# Designing a minibinder against a Pyrobaculum nucleotidyltransferase domain protein

The target is a nucleotidyltransferase domain protein from Pyrobaculum.

Target sequence: MECREVVPGVLKLMECLKGRLGNFSALLTGSWARGESRGALSDVDVLIFAKPDPKAELCCWGLPYECDLIFVEPEKTRRLLEAGFIALLEGLWHGIWICRDEAASAVESAWRSFLAEHEVVRKGDYWVIRKRGRQPYNLAPG

Starting binder sequence: EEVKVRIRVVIDERGDNYAEATITDYDEEDNTVTVETIVRAGGKLRRVEIEIDADDLDDFAYEWLKEAKRILRRR

A model of the two together, with the target as the first chain:
Amino acid sequence: MECREVVPGVLKLMECLKGRLGNFSALLTGSWARGESRGALSDVDVLIFAKPDPKAELCCWGLPYECDLIFVEPEKTRRLLEAGFIALLEGLWHGIWICRDEAASAVESAWRSFLAEHEVVRKGDYWVIRKRGRQPYNLAPG
Amino acid sequence: EEVKVRIRVVIDERGDNYAEATITDYDEEDNTVTVETIVRAGGKLRRVEIEIDADDLDDFAYEWLKEAKRILRRR
Repeated sequence: MECREVVPGVLKLMECLKGRLGNFSALLTGSWARGESRGALSDVDVLIFAKPDPKAELCCWGLPYECDLIFVEPEKTRRLLEAGFIALLEGLWHGIWICRDEAASAVESAWRSFLAEHEVVRKGDYWVIRKRGRQPYNLAPG
Repeated sequence: EEVKVRIRVVIDERGDNYAEATITDYDEEDNTVTVETIVRAGGKLRRVEIEIDADDLDDFAYEWLKEAKRILRRR
């Protein structure tokens, strides 16, 4: 498991999570990943690719920021993308890997496959996702 | 242009934090629905328009509601 300190203090969070989960992949998302953070007052949003642990949020206590941990079992990545799961869309579109284990490659492969089969357009704060080969229902005029 | 189904979850008294999903179109030939989702929390608005197989609508609603609740809980 390879980790980077992409946000100040985030490796402390990763060490706590490693004690609970063992190896995992973690993807920084949200305002920090988009370069829209307002410094220490901004939440740190993290996608954790592992089985959910209901006590993992305890690892956020004592950090200089609030954090939001979102668990995605790696094998469910494609299903959640097809359901328009906002956190996963944002994470894979803008995210920065904090820690990588073998799940990260599987997740990236699912993302590339999803993009091959869907037209994904981001317009500011919204996403439009269409299956390739369908006529746009809302893209008139004309 | 007709709204067929709408689910709205509102967390605070003024309605400043909410989640909403609406079926905005149905292509009978392809059995495909278009869903617009909105989640507003913490001064941020997140919107997704997505085409899904109508047969997957229950799975979509389940996953979307779980995500919406998580986002609204965090504000």

All structures and effects here are computed rather than measured, and each outcome comes from comparing predicted interfaces.

## The binder's strands and terminal loop

Step 1 applies Thr24Ser/Leu45Glu/Arg74Trp to the starting binder, our first incumbent, or best design so far. Thr24, in strand 2, has no lasting hold on the target, and Leu45, in strand 4, grazes target Asp125. Arg74, in the terminal loop, forms a salt bridge with target Asp68 and a hydrogen bond to the backbone of target Cys67. The predicted verdict on this variant is detrimental. Ser24 and Glu45 behave like their predecessors, but Trp74 leaves the interface. Losing a positive charge beside an aspartate is a plausible cause, though the swaps cannot be separated.

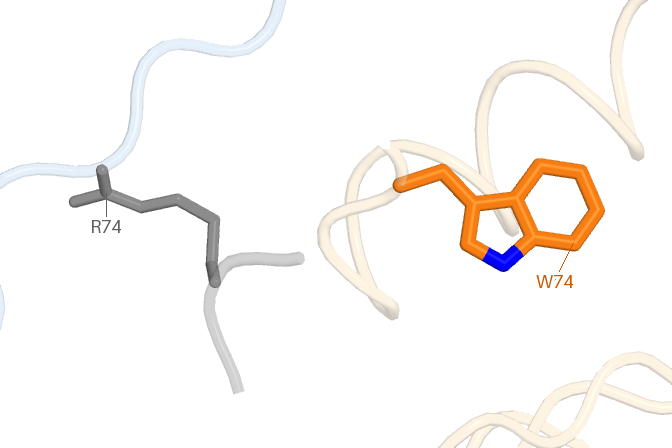
Arg74Trp, with the old binder laid onto the new pose and no target residue near enough to draw; close-ups show old side chains in gray, new ones in orange and target residues in blue. Only one of the repeated predictions is pictured each time, with dashes for its possible hydrogen bonds; the text counts only contacts that most of the models share.

Step 2 is Asp30Asn, at a binder loop residue that rests against target Arg134 and forms a salt bridge with it. No effect on affinity is expected, and the incumbent stays. The neutral amide only brushes Arg134, so this salt bridge appears dispensable.

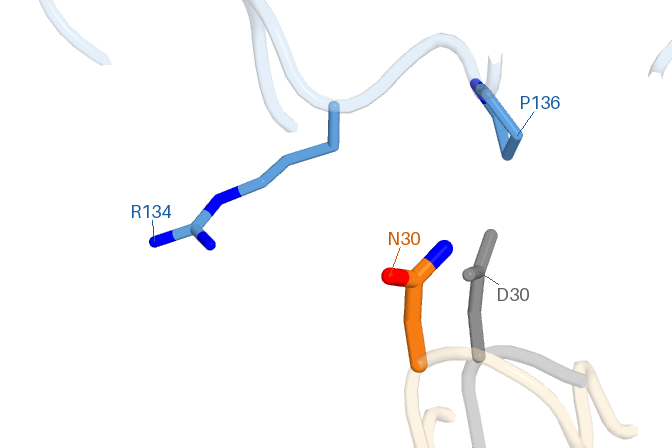
Asp30Asn, with target Arg134 and Pro136.

Step 3 combines Ile50Val/Glu63Gln/Arg74Phe. Ile50, in strand 4, lies against target Ile129, helical Glu63 against target Leu80, and Arg74 pairs with target Asp68. The variant's predicted binding underperforms the incumbent's. Val50 and Gln63 keep their partners, while Phe74 has none. Suspicion again falls on the missing arginine, but the smaller valine or the lost charge at 63 may contribute.

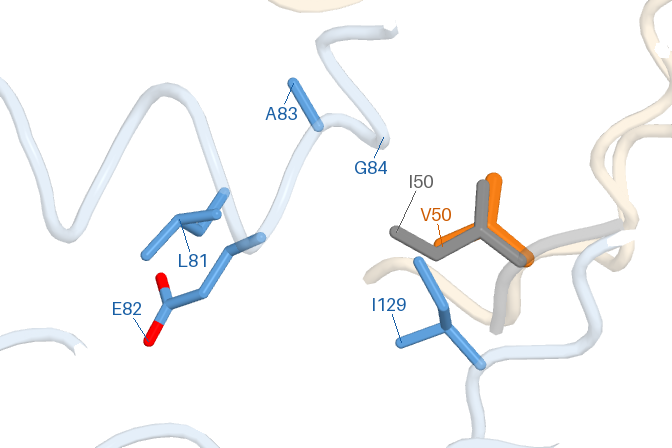
Ile50Val, with target Leu81, Glu82, Ala83, Gly84 and Ile129.

Step 4 is Thr24Phe alone, at the strand 2 position that has no regular target partner. Here the swap lowers predicted binding. Phe24 finds no partner either, and the contacts do not explain the loss. The bulky ring may disturb the binder's own packing.

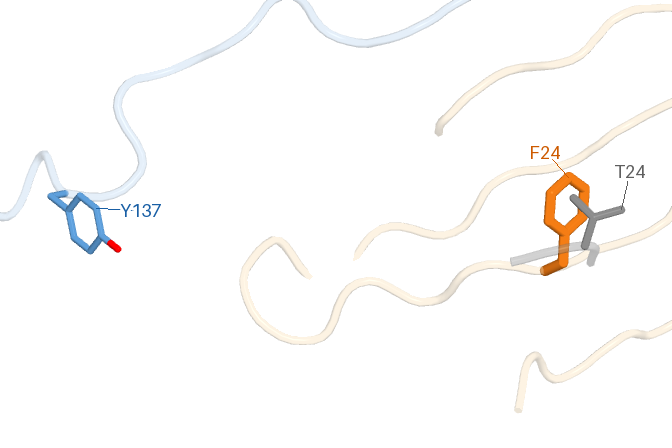
Thr24Phe, with target Tyr137.

Step 5 tries Thr24Val/Leu45Ile/Arg47Glu. Thr24 is free of the target and Leu45 skims target Asp125. Arg47, in strand 4, makes backbone hydrogen bonds with target Asp125 and Trp127 and leans on target Tyr126. The predicted verdict is inconsequential, so the swaps are not kept. All three positions retain their contact patterns. The charge reversal at 47 is probably tolerated because strand pairing uses backbone atoms, which glutamate supplies equally well.

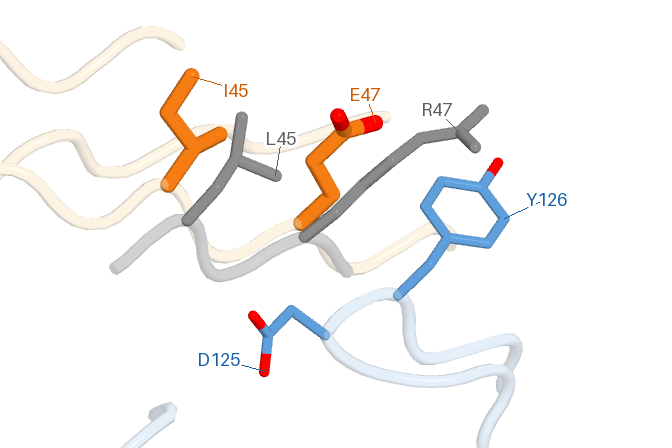
Arg47Glu and Leu45Ile, with target Asp125 and Tyr126.

Step 6 is Asp25Ile, at a strand 2 residue that lightly touches target Tyr137. The expected effect on affinity is strongly detrimental. Ile25 has no lasting target contact, and across the interface binder Glu67 loses its grip on target Ile86. Such a distant change suggests a shift in fold or docking, since the faint original contact hardly accounts for so large a drop.

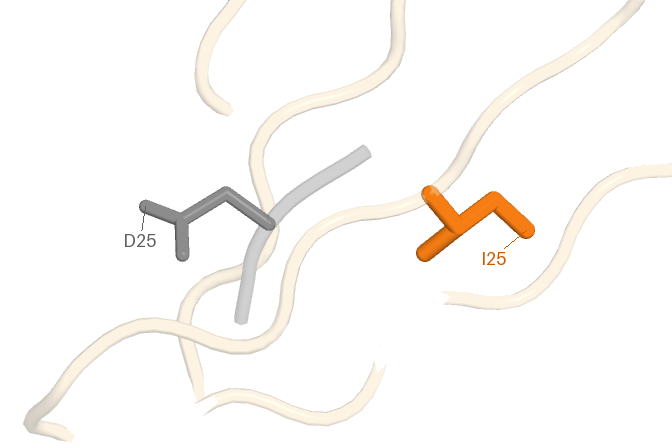
Asp25Ile, with the old binder laid onto the new pose and no target residue close enough to appear.

## The binder's helix and loops

Step 7 makes the swap Phe60Tyr in the binder's helix, where the ring sits against target Ala83. The variant's modelled binding falls short of the incumbent's. Tyr60 still meets Ala83, but binder Glu51 and Arg74 lose hydrogen bonds to the target backbone. The added hydroxyl may fit poorly at this nonpolar contact and nudge the binder aside.

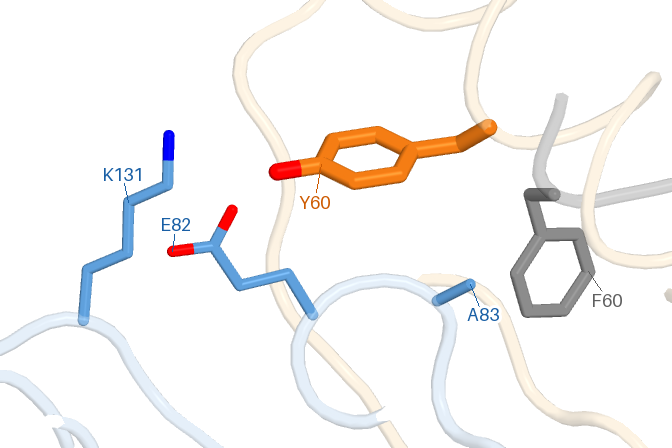
Phe60Tyr, with target Glu82, Ala83 and Lys131.

Step 8 is Glu67Val, farther along the helix. Glu67 nestles against target Phe85 and Ile86 and hydrogen-bonds to the backbone of Ile86 and Ala87. This swap weakens predicted binding. Val67 keeps only the Phe85 contact. Target Ile86 and Ala87 begin a helix, where backbone NH groups lack their usual partners. A carboxylate can cap them and valine cannot, which likely explains the loss.

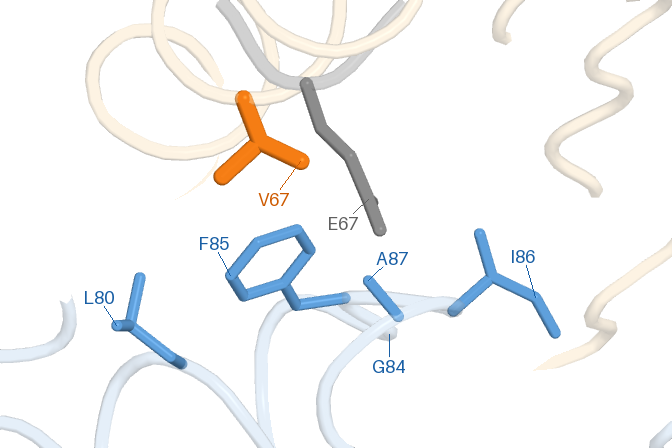
Glu67Val, with target Leu80, Gly84, Phe85, Ile86 and Ala87.

Step 9, Asp30Glu, lengthens the binder loop residue that pairs with target Arg134. The computed verdict is inconsequential, leaving the incumbent in place. Glu30 lies against Arg134 without a salt bridge, further evidence that this ion pair matters little.

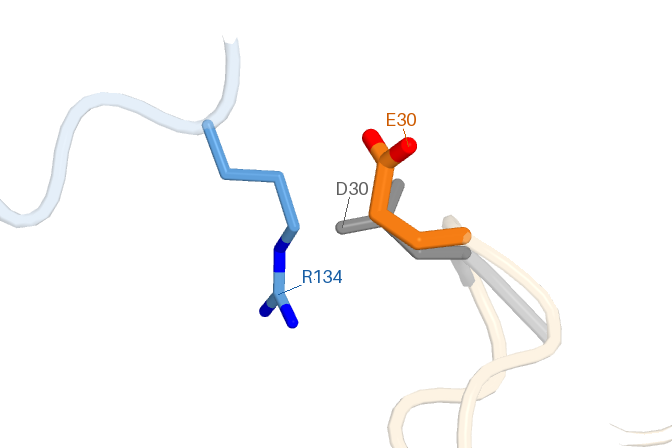
Asp30Glu, with target Arg134.

Step 10 is Gly15Pro, in a binder loop away from the target. The predicted effect on affinity is beneficial, and this variant becomes the incumbent. Pro15 makes no contact itself. Binder Arg74 gains a salt bridge with target Asp45 while giving up other contacts, but that bridge has also appeared in unsuccessful variants. A likelier explanation is that proline stiffens a loop that glycine left flexible.

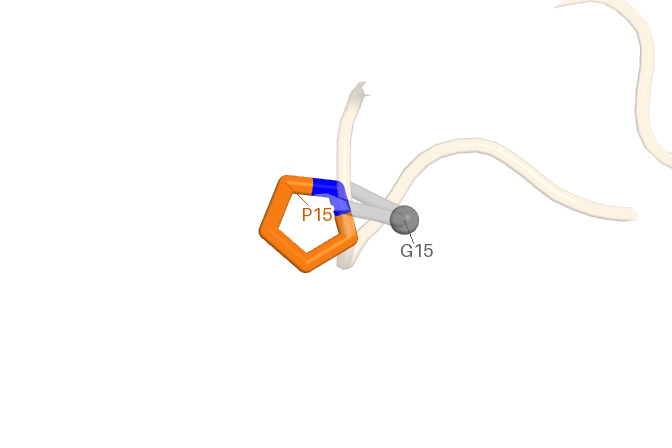
Gly15Pro, with no target residue within drawing range.

## The paired strand and the neighboring helix

Step 11 introduces Ile50Phe into the new incumbent, at the strand 4 residue that contacts target Ile129. Its predicted binding falls far below the incumbent's. Phe50 reaches target Gly84 and Ile86 as well as Ile129, yet binder Glu51 loses its hydrogen bond to the backbone of target Lys131. The ring is probably too large for this space. Touching more residues need not mean fitting better.

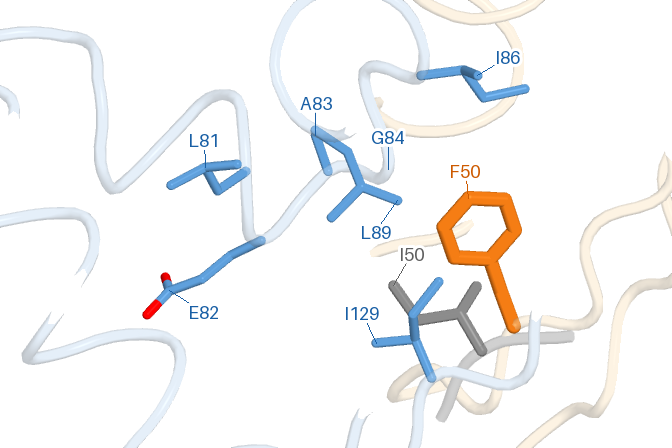
Ile50Phe, with target Leu81, Glu82, Ala83, Gly84, Ile86, Leu89 and Ile129.

Step 12 combines Leu45Pro/Arg46Ile/Arg70Gln. In strand 4, Leu45 grazes target Asp125, while Arg46 bridges to target Glu90, touches Ile86 and lies near the like-charged Arg34. Helical Arg70 bridges to target Asp68 and touches Ile70. Together the swaps lower modelled binding. Pro45 still grazes Asp125, Ile46 retains only Ile86, and Gln70 keeps Ile70 while hydrogen-bonding to the backbone of target Phe71. The lost salt bridges could be responsible, as could proline, which suits strands poorly.

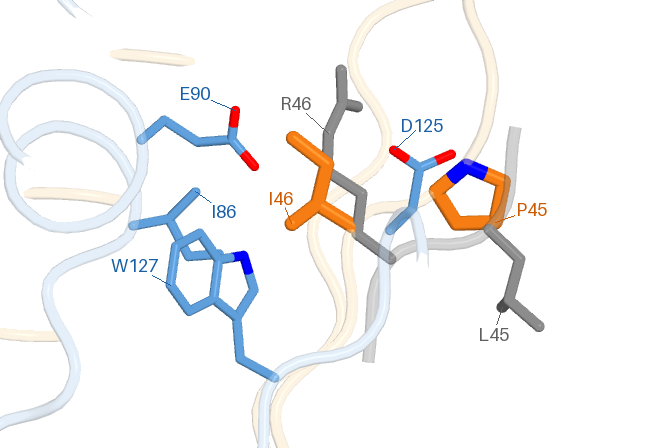
Arg46Ile and Leu45Pro, with target Ile86, Glu90, Asp125 and Trp127.

Step 13 is Glu29Asp/Glu67Gln/Arg74Leu. Glu29 sits in a loop clear of the target, Glu67 caps the target helix, and Arg74 now pairs with target Asp43, Asp45 and Asp68. The predicted verdict is detrimental. Asp29 stays clear, Gln67 bonds to the backbone of target Ile86 but no longer Ala87, and Leu74 loses touch with the aspartates. A weaker cap and the missing positive charge are both reasonable suspects.

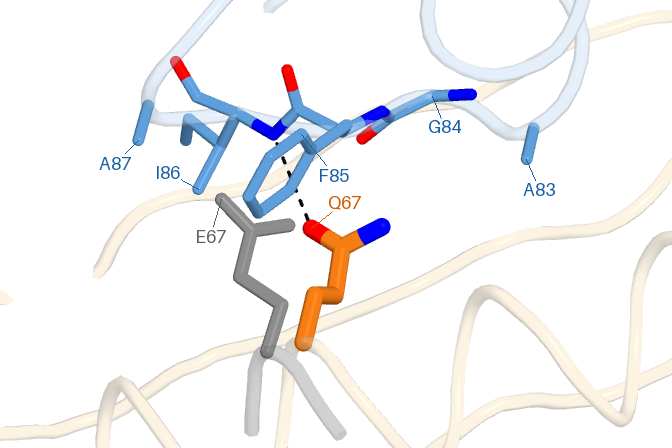
Glu67Gln, with target Ala83, Gly84, Phe85, Ile86 and Ala87.

Step 14 tries Asp27Glu/Glu67Arg/Arg74Met. Asp27, in strand 2, forms a salt bridge with target Arg134, while Glu67 holds the helix cap and Arg74 the aspartate cluster. The expected effect on affinity is detrimental. Glu27 disengages, and Met74 only skims target Glu57 and Asp68. Arg67 abandons the cap, bonding to the backbone of target Phe71 and lying against Leu80 and Phe85. Binder Arg70 also loses its partners. Blame cannot be assigned, although no replacement at 67 has preserved the full cap.

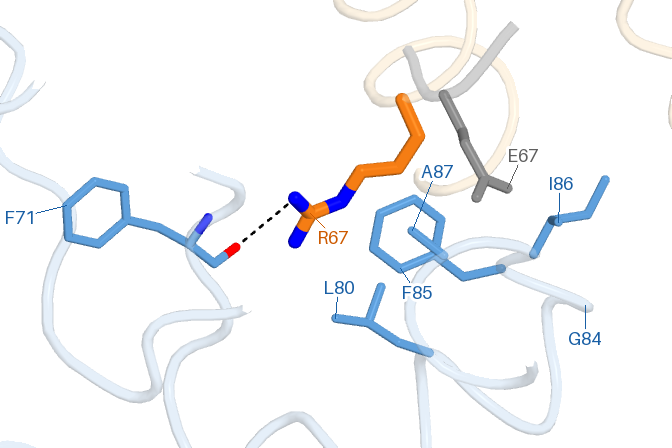
Glu67Arg, with target Phe71, Leu80, Gly84, Phe85, Ile86 and Ala87.

## Strand 3 and its flanking loops

Step 15 is Glu28Pro, at a binder loop position with no regular target partner. The variant's predicted binding outperforms the incumbent's, so it takes over, carrying Pro15 with it. Pro28 remains off the target, but nearby binder Thr32 now rests against target Arg134. Proline may steady this loop and help position the strand that follows.

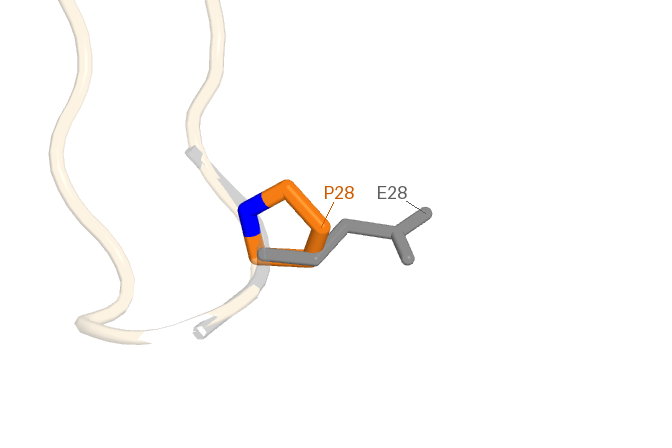
Glu28Pro, with no target residue near enough to show.

Step 16, Thr37Ile, changes a strand 3 residue that has no persistent contact with the target. Here the swap sharply lowers predicted binding. Ile37 brushes target Ala83, Gly84 and Ile86, while binder Thr32 loses its contacts with target Lys131 and Arg134. The extra bulk may crowd the same target patch that Phe50 reached.

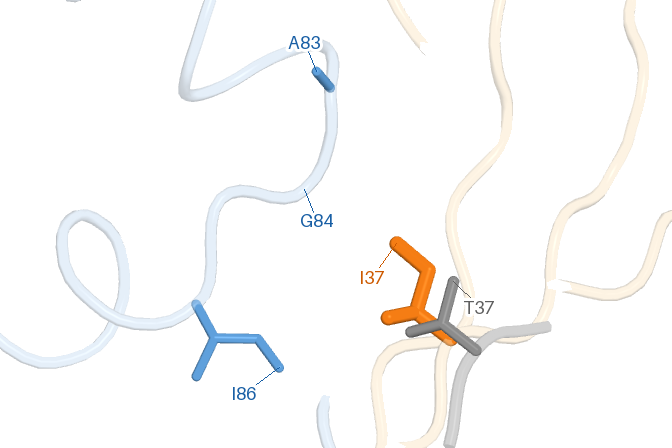
Thr37Ile, with target Ala83, Gly84 and Ile86.

Step 17 is Ala41Arg, later in strand 3 and also out of contact. The computed verdict is detrimental. Arg41 gains no target partner, and the small contact changes elsewhere offer no clear explanation.

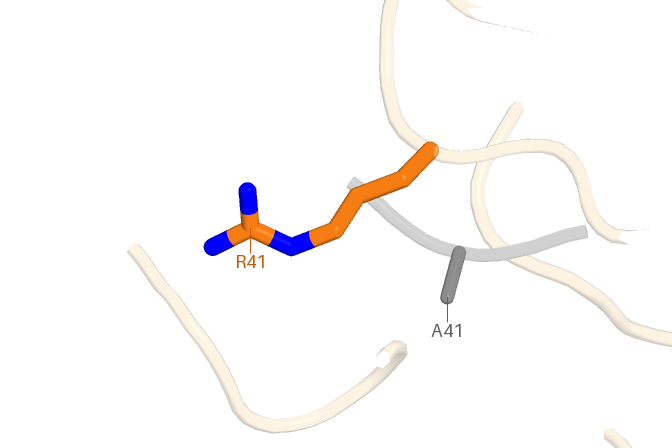
Ala41Arg, with no target residue close enough to draw.

Step 18 combines Asp30Asn/Thr34Ile/Gly42Arg. Asp30 pairs with target Arg134, whereas Thr34 in strand 3 and Gly42 in a loop have no steady partners. The predicted effect on affinity is beneficial, and the variant becomes the incumbent. Asn30 only grazes Arg134 and Arg42 stays off the target, but Ile34 settles against target Arg130. Binder Val39 and Val48 also gain contacts with target Ile86 and Leu89, respectively. Asp30Asn alone was neutral earlier, which points toward the other swaps. Isoleucine suits both a strand and the hydrocarbon stem of an arginine, but no variant isolates its contribution.

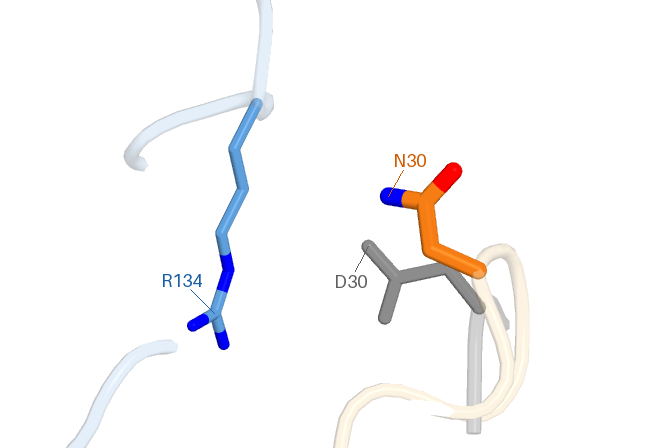
Asp30Asn, with target Arg134.

## What the target wants from a binder

The best design carries Gly15Pro/Glu28Pro/Asp30Asn/Thr34Ile/Gly42Arg. Its interface is confidently modelled, and it is predicted to bind far better than the starting design.

Final binder sequence: EEVKVRIRVVIDERPDNYAEATITDYDPENNTVIVETIVRARGKLRRVEIEIDADDLDDFAYEWLKEAKRILRRR

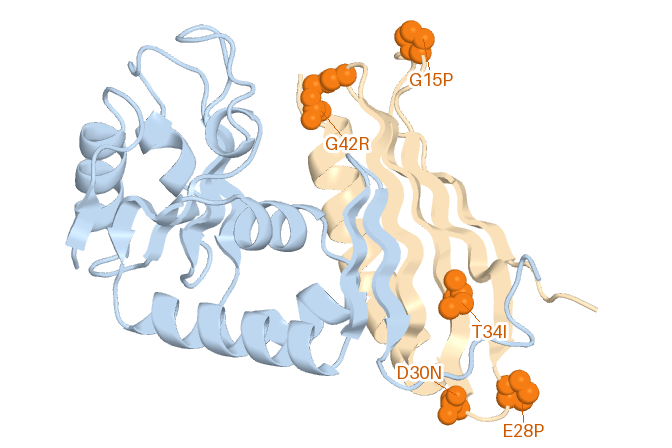
The final complex, with the target in pale blue, the binder in pale orange and side chains that differ from the start as orange spheres.

The predictions favor a binder strand whose backbone, at positions 47, 49 and 51, pairs with target Asp125, Trp127 and Ile129. Side-chain charge at 47 appears unimportant. Moderately sized hydrophobic residues accompany the pairing: binder Val48 against target Leu89 and Trp127, Ile50 against Ile129, Val39 against Ile86, and Ile34 against Arg130.

On the binder's helix, the predictions favor phenylalanine at 60 against target Ala83, and glutamate at 67 to cap the backbone of target Ile86 and Ala87. They also support arginine at 74 facing target Asp45 and Asp68, and more tentatively arginines at 46 and 70, though these were only replaced alongside other swaps. Binder Asp59 and Glu63 complement target Arg79, while position 30 needs no charge.

Away from the contact surface, the predictions favor prolines at binder loop positions 15 and 28, probably for rigidity. The swaps to avoid most are those that add bulk at 37 or 50, beside target Gly84 and Ile86, and isoleucine in place of Asp25. Phenylalanine at 24 and arginine at 41 are also disfavored, even though neither holds onto the target.